The target was the NFACT RNA-binding domain-containing protein of Candidatus Protochlamydia amoebophila, possibly a single domain of it.

Target sequence: MSSSKSCRTITKKQLPYREFLSSTNTKIWVGKNDKGNDWMTFALAKGSDWWLHTQDVPGSHIVIRTKKGQDPDEETLADAMQLALYNSKAKVRQEAEICMTQRKYLSRMGKNQLGKVQISKHRSVWIRFDLERYQAILKRQKLTNN

The site comprised helical residues including Glu74, Glu75 and Met81, strand residues Met100 and Arg123 through Arg128, and loop residues including Asp71 through Asp73. The binder was an antibody Fv, numbered sequentially along each chain.

Starting antibody: VH: QVQLVQSGAEVKKPGSSVKVSCKASGGSLSNNVVSWVRQAPGQGLEWMGWIIFRNGKTNYAQKFQGRVIITADESSNTAYMELNSLKSEDTAVYYCAKSGPFFETSRSIRGFLEMSIWGQGTMVTVSS VL: DIVLTQTPLSLPVSLGDQASISCRSSQSLLDSDGDTWLHWYLQKPGQSPKLLIYKVSNRKSGVPDRFSGSGSGTDFTLKISRVEAEDLGVYFCSQNGKSNRFTFGAGTKLELK

Co-folded model of the target and the binder:
Amino acid sequence: MSSSKSCRTITKKQLPYREFLSSTNTKIWVGKNDKGNDWMTFALAKGSDWWLHTQDVPGSHIVIRTKKGQDPDEETLADAMQLALYNSKAKVRQEAEICMTQRKYLSRMGKNQLGKVQISKHRSVWIRFDLERYQAILKRQKLTNN
Amino acid sequence: QVQLVQSGAEVKKPGSSVKVSCKASGGSLSNNVVSWVRQAPGQGLEWMGWIIFRNGKTNYAQKFQGRVIITADESSNTAYMELNSLKSEDTAVYYCAKSGPFFETSRSIRGFLEMSIWGQGTMVTVSS
Amino acid sequence: DIVLTQTPLSLPVSLGDQASISCRSSQSLLDSDGDTWLHWYLQKPGQSPKLLIYKVSNRKSGVPDRFSGSGSGTDFTLKISRVEAEDLGVYFCSQNGKSNRFTFGAGTKLELK
């Protein structure tokens, strides 16, 4: 009987994010909703982690779990940007400007404004949806969940 | 995994032009930058220019401005480099290379422009 | 354009040696966002160049940890802690920092003594 545990273990279904792997085996988190975005970004992500979101369009927060002292590689960024696009209202246009920065440059907009952020430093990239890349992301997720 | 395959070797006379192709397989280049780099026999690498695949915007090295034309065809997933008014010193291996996603701000382009995947090279020989 | 000066131009080694290659830039490669756009490539005999290290110190996936990059501003170093036969070839530093225009160093040939 493992009832001696004094704290609850969060299951995958209770996590505020969905987890994916880049083609180079880096973890990428996608927030599930406004509350999940806030929890993932401000409580779980570390300052050196990268954060992505569609510019001026509603969508999920995307977090790249960056190893300390390293920047994400090109393939991980490309994968994360596809996830940001697909999990946003820009999905129907199949293209978007993606804003990105490190978590340490983000702050909450204000009290009770879940999922809204202020950014002190960022960059942006225009991308188009890449079906083959997106399908590869989904396939890698299925293989890791087996 | 993107792979870049270039057109075959060419022999050209001075004053003529050459057009080298670079076709990608295993992924779309529409979110990428493609650079062209050459290497004369026994020499180092010389960057010629790049193109943003999705919008056709180019940036050329000053040395080649006016002689090089880089183009992209999204439907065939192919980039092209044309070098005009060839001279014997243009004899070189010409490489295409893919860079990752680029950052574009309102005033400039930024991003992972490091050349992560390279084509096999195309030898262009210019002789009379 | 920004000039990159590599030293040495030729570096004879024995297998198992530590190797160190310098790249000096004519201007700082630090951008206004705090990134430094200095990269290292290896061209093995008869092959296309391959990316080893991007943005000073980030190893590309699959590059062994015996390769390390360091430096800041104008002075950069590539180190190989224990040279192996597959490491032989020509090493190039490259930059794309200020004008989105690339330049390359002249190259350093790593070769057996």

All structures and outcomes were computed, and none was measured experimentally. Each mutant was compared with its parent, the best design up to that point.

For heavy-chain phenylalanine 112 to serine with light-chain asparagine 58 to glutamine, the predicted change in binding was a decrease. Ser112 exchanged packing against target Leu77 for a hydrogen bond to target Glu74, and Gln58 lost the bond to the target Asp71 backbone. The antibody shifted, breaking the salt bridges from heavy-chain Lys98 to target Glu74 and Glu75, which probably outweighed the new contacts.

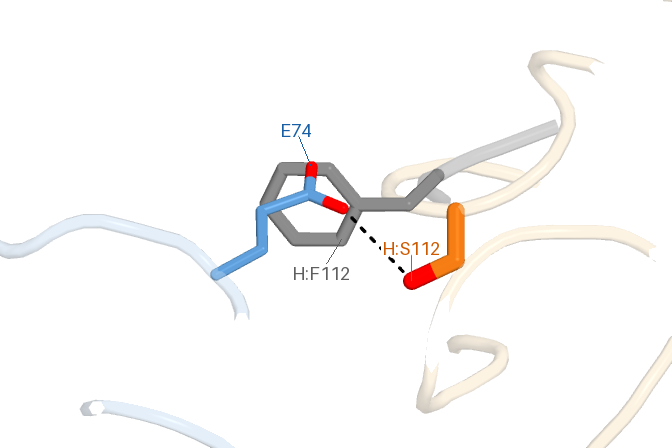
Heavy-chain phenylalanine 112 to serine near target Glu74, with the parent overlaid on the new pose (old side chain gray, new orange, target blue). Here and below, any dashes link polar atoms that lie close in one sampled model; the description keeps to bonds found in a majority of the models.

Heavy-chain phenylalanines 102 and 103 to leucine, heavy-chain glutamate 114 to glycine and light-chain lysine 98 to asparagine had a favorable predicted effect. Gly114 removed a negative charge beside target Glu74, plausibly relieving repulsion. Leu103 still packed against target Met100 and Val125 and gained a backbone hydrogen bond to target Arg123. Position 102 remained marginal, and light-chain position 98 had no stable contact. No substitution was isolated, and all four were carried forward.

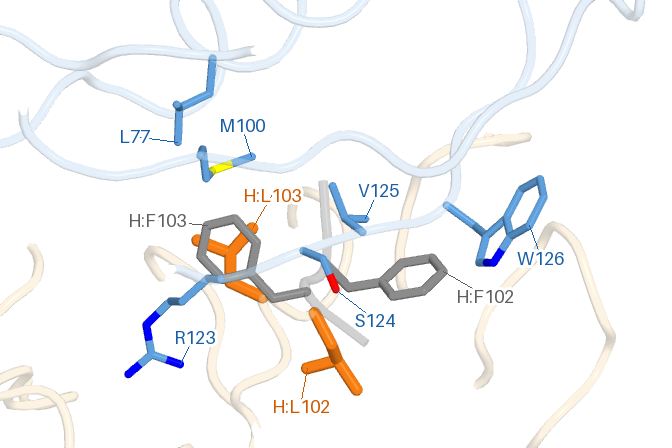
Heavy-chain phenylalanines 102 and 103 to leucine near target Met100 and Arg123 through Trp126.

The next mutant combined heavy-chain glycine 27 to alanine, asparagine 31 to arginine and leucine 103 to methionine with light-chain asparagine 58 to isoleucine. It was predicted to bind much more weakly than the parent. No reliable pose emerged, leaving the cause uncertain. In the parent, Asn31 and Asn58 had hydrogen-bonded to the backbones of target Arg128 and Asp71, respectively. Isoleucine lacks a polar side chain for such bonding, and arginine may have been repelled by Arg128.

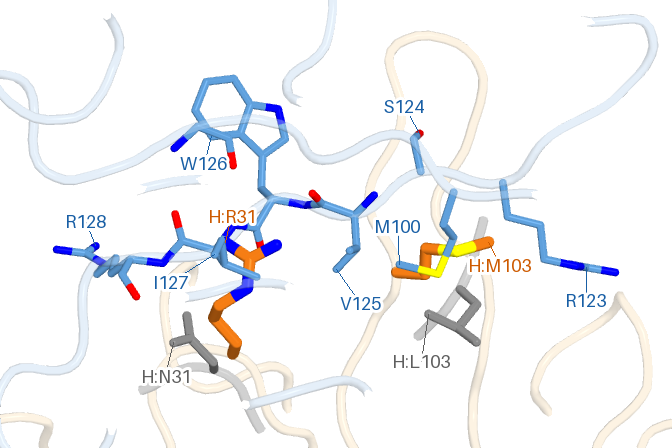
Heavy-chain asparagine 31 to arginine and leucine 103 to methionine, overlaid on the parent pose near target Met100 and Arg123 through Arg128.

Heavy-chain phenylalanine 53 to isoleucine with glutamate 104 to lysine gave a large decrease in predicted binding. Neither residue at position 53 engaged the target steadily, and Lys104 retained the backbone-to-backbone bond with target Ser124. Elsewhere, heavy-chain Asn31 lost its hold on target Arg128, and heavy-chain Leu103 left target Met100. The charge reversal may have disturbed CDR-H3, but local contacts did not explain the result.

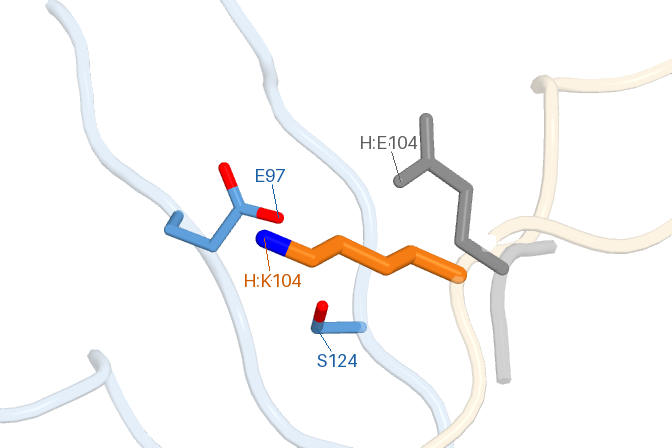
Heavy-chain glutamate 104 to lysine near target Glu97 and Ser124.

The modelled effect of heavy-chain proline 101 to lysine with light-chain tyrosine 54 to arginine was strongly unfavorable. The antibody could not be placed with confidence. Pro101 had rested against target Met81 and Val125, while Tyr54 had packed on target Pro72 and Asp73 and bonded to the Asp71 and Asp73 backbones. Flexible, charged side chains were presumably poor replacements for these rings, despite the acidic residues nearby.

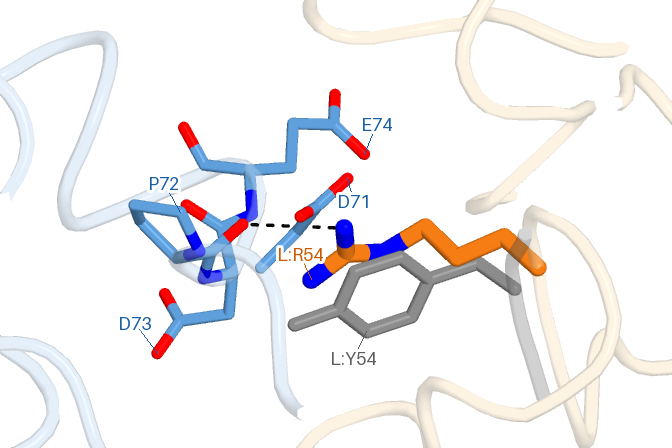
Light-chain tyrosine 54 to arginine near target Asp71 through Glu74.

Relative to the parent, the mutant with heavy-chain asparagine 31 to valine and leucine 102 to phenylalanine was expected to bind far more weakly. Val31 packed against target Val125 and Ile127 but lost both packing and backbone bonding with target Arg128. Phe102, like leucine, only grazed the target, making the lost asparagine contacts the likelier cause.

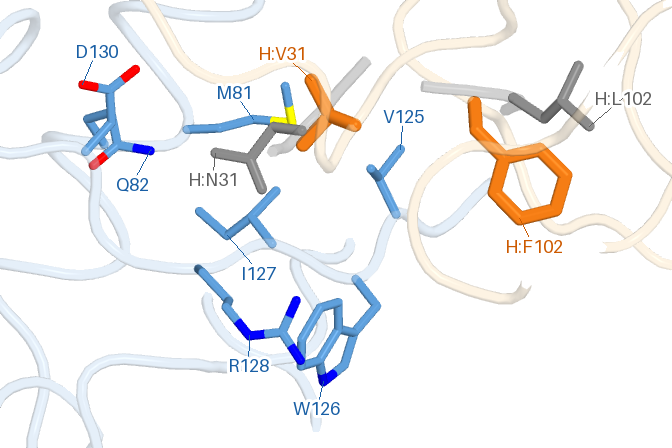
Heavy-chain asparagine 31 to valine and leucine 102 to phenylalanine near target Met81 and Val125 through Arg128.

For heavy-chain phenylalanine 53 and arginine 54, both to isoleucine, predicted binding increased. Arg54 had packed on target Trp126 but held a positive charge near target Arg128. Ile54 removed that charge and packed along target Trp126, Ile127 and Arg128, suggesting that this stretch suited a nonpolar partner. Ile53 again made no lasting contact, and its tolerance here cast suspicion on Lys104 in the earlier pair. Both isoleucines were retained.

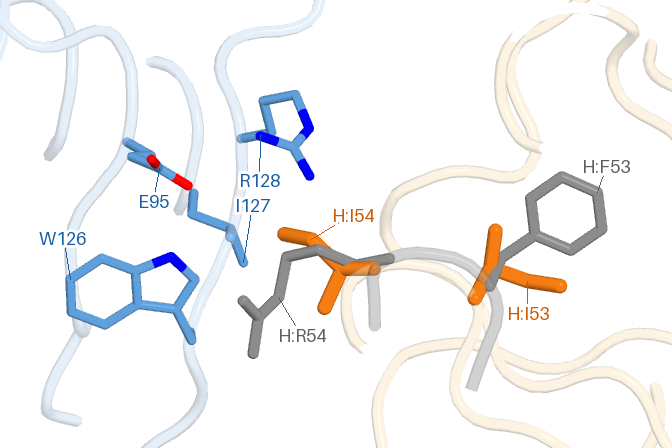
Heavy-chain phenylalanine 53 and arginine 54 to isoleucine near target Trp126 through Arg128.

Heavy-chain serine 99 to histidine with light-chain tyrosine 54 to asparagine had an unfavorable predicted effect. His99 lost a marginal contact with target Glu74. Asn54, although polar, was apparently too short to reproduce the tyrosine's bonds and packing at target Asp71 through Asp73. Light-chain Lys55 and Asn58 also lost contacts with target Asp71.

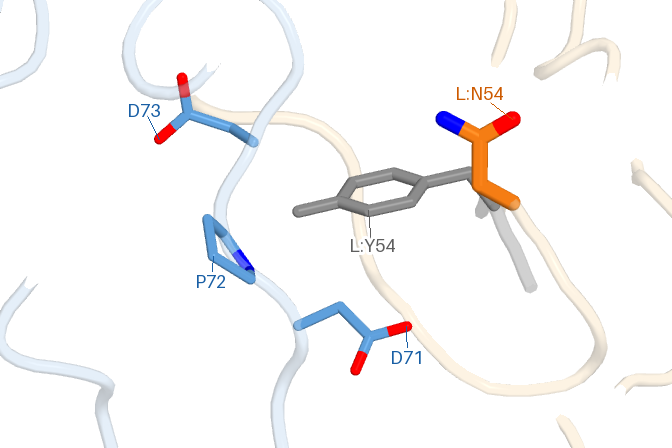
Light-chain tyrosine 54 to asparagine near target Asp71, Pro72 and Asp73.

The mutant carrying heavy-chain leucine 102 to tyrosine and light-chain tyrosine 54 to serine was predicted to bind more weakly than the parent. Tyr102 remained peripheral. Ser54 lost contact with the target loop, suggesting that a hydroxyl needed the ring's reach to be useful. Heavy-chain Leu103 and Ile109 also lost their backbone bonds to target Arg123.

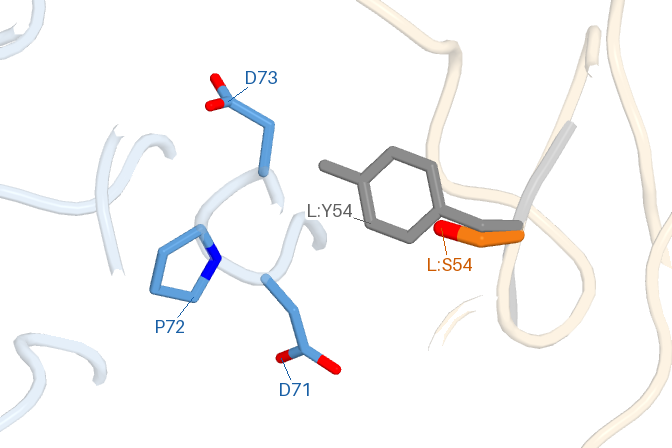
Light-chain tyrosine 54 to serine near target Asp71, Pro72 and Asp73.

With heavy-chain threonine 105 to serine and light-chain asparagine 100 to glycine, the computed change in binding was an increase. Thr105 had packed against target Arg123, whereas Ser105 only brushed it and target His122. Light-chain position 100 had no stable contact in either form. Heavy-chain Ile54 gained a backbone bond to target Arg128, but so had it in two unsuccessful mutants, and the contacts left the improvement unexplained. This mutant became the parent.

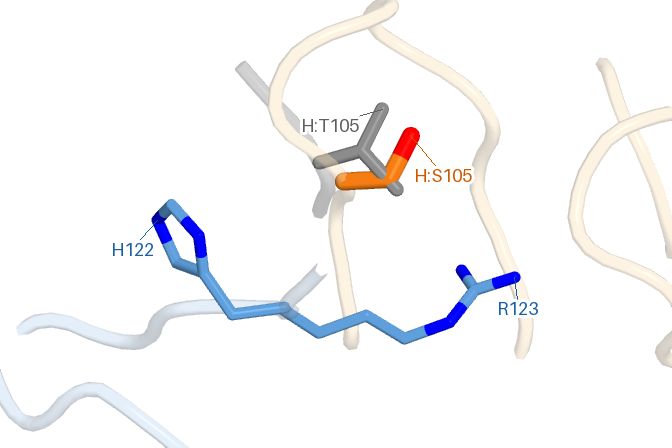
Heavy-chain threonine 105 to serine near target His122 and Arg123.

The predicted effect of heavy-chain asparagine 31 to lysine with light-chain tyrosine 54 to lysine was markedly unfavorable. Lys31 formed a salt bridge with target Asp130 in place of the contacts with target Ile127 and Arg128, while Lys54 scarcely reached target Asp73 and Glu74. The pose moved, and heavy-chain Ile54 lost contacts along the target strand. The new charge pair apparently could not offset losses on both chains.

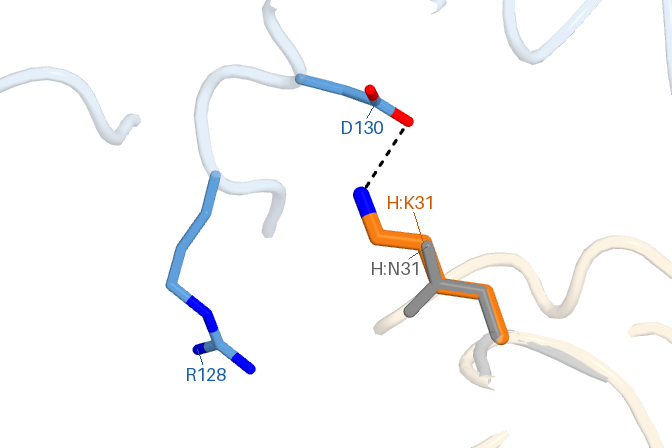
Heavy-chain asparagine 31 to lysine near target Arg128 and Asp130, with the parent overlaid on the new pose.

Compared with the parent, a mutant bearing heavy-chain glycine 27 to lysine, leucine 102 to methionine, serine 105 to glutamine and leucine 113 to tryptophan was predicted to bind less tightly. Trp113 extended the leucine's packing on target Glu74 to target Trp50, Pro72, Asp73 and Leu77, while Met102 and Gln105 stayed marginal. However, Lys27 lay near the like-charged target Arg133, and target Arg123 lost its salt bridge to light-chain Asp31 and its bonds to the CDR-H3 backbone. These costs may have exceeded the added packing.

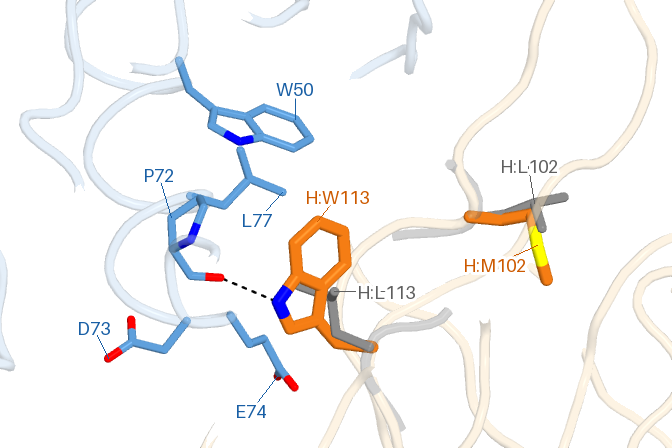
Heavy-chain leucine 113 to tryptophan and leucine 102 to methionine near target Trp50, Pro72 through Glu74, and Leu77.

Heavy-chain isoleucine 54 to alanine with leucine 103 to tryptophan produced a large drop in modelled binding. Ala54 kept the backbone bond to target Arg128 but lost the packing along the strand. Trp103 reached beyond target Met100 to Trp50, Leu77, Arg123 and Val125, yet target Arg123 lost its salt bridges to light-chain Asp31 and Asp33. The bulky ring may have displaced this arginine, although either substitution could have been responsible.

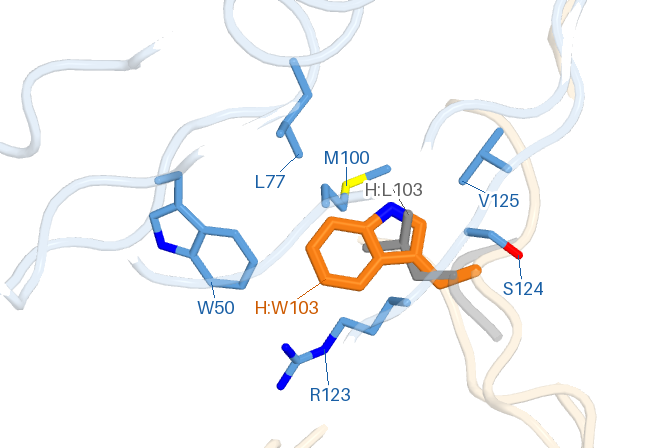
Heavy-chain leucine 103 to tryptophan near target Trp50, Leu77, Met100 and Arg123 through Val125.

Heavy-chain asparagine 31 to tyrosine with light-chain tryptophan 37 to phenylalanine had a strongly unfavorable predicted effect. Tyr31 packed on target Ala78, Met81 and Ile127 and hydrogen-bonded to target Arg133, but gave up target Arg128. Phe37, like tryptophan, packed against target Arg123, so the lost Arg128 contacts were again the more plausible explanation.

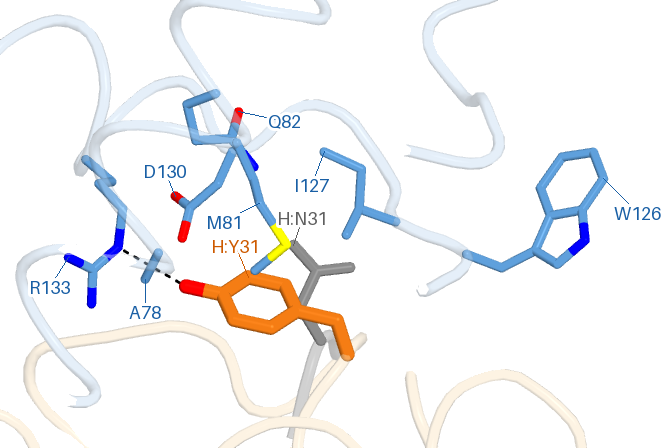
Heavy-chain asparagine 31 to tyrosine near target Ala78, Met81, Ile127 and Arg133.

The best design carried heavy-chain Ile53, Ile54, Leu102, Leu103, Ser105 and Gly114, with light-chain Asn98 and Gly100. It was predicted to bind far better than the starting antibody, through a confidently modelled interface.

Final antibody: VH: QVQLVQSGAEVKKPGSSVKVSCKASGGSLSNNVVSWVRQAPGQGLEWMGWIIIINGKTNYAQKFQGRVIITADESSNTAYMELNSLKSEDTAVYYCAKSGPLLESSRSIRGFLGMSIWGQGTMVTVSS VL: DIVLTQTPLSLPVSLGDQASISCRSSQSLLDSDGDTWLHWYLQKPGQSPKLLIYKVSNRKSGVPDRFSGSGSGTDFTLKISRVEAEDLGVYFCSQNGNSGRFTFGAGTKLELK

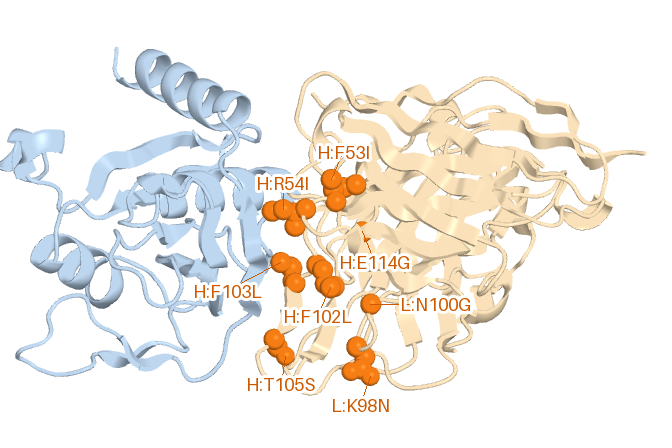
The final complex, with the target pale blue, the antibody pale orange and side chains differing from the start shown as orange spheres.

Overall, the predictions favored complementing three regions of the target, although no substitution was tested alone. Along target Trp126 through Arg128, they favored asparagine at heavy-chain position 31 for backbone bonding and a branched hydrophobic residue at heavy-chain position 54. At target Asp71 through Glu75, they favored light-chain Tyr54 for packing and hydrogen bonding, light-chain Asn58 as a polar partner, and salt bridges from light-chain Lys55 and heavy-chain Lys98. Target Arg123 was held by light-chain Asp31, Asp33, Asp35 and Trp37 and the CDR-H3 backbone, while heavy-chain Pro101 and Leu103 covered nearby nonpolar surface. The predictions disfavored replacing heavy-chain Asn31 or light-chain Tyr54, lysine at heavy-chain position 101 or 104, like charges beside target Glu74 or Arg128, and added bulk that came at the expense of the bonds to target Arg123.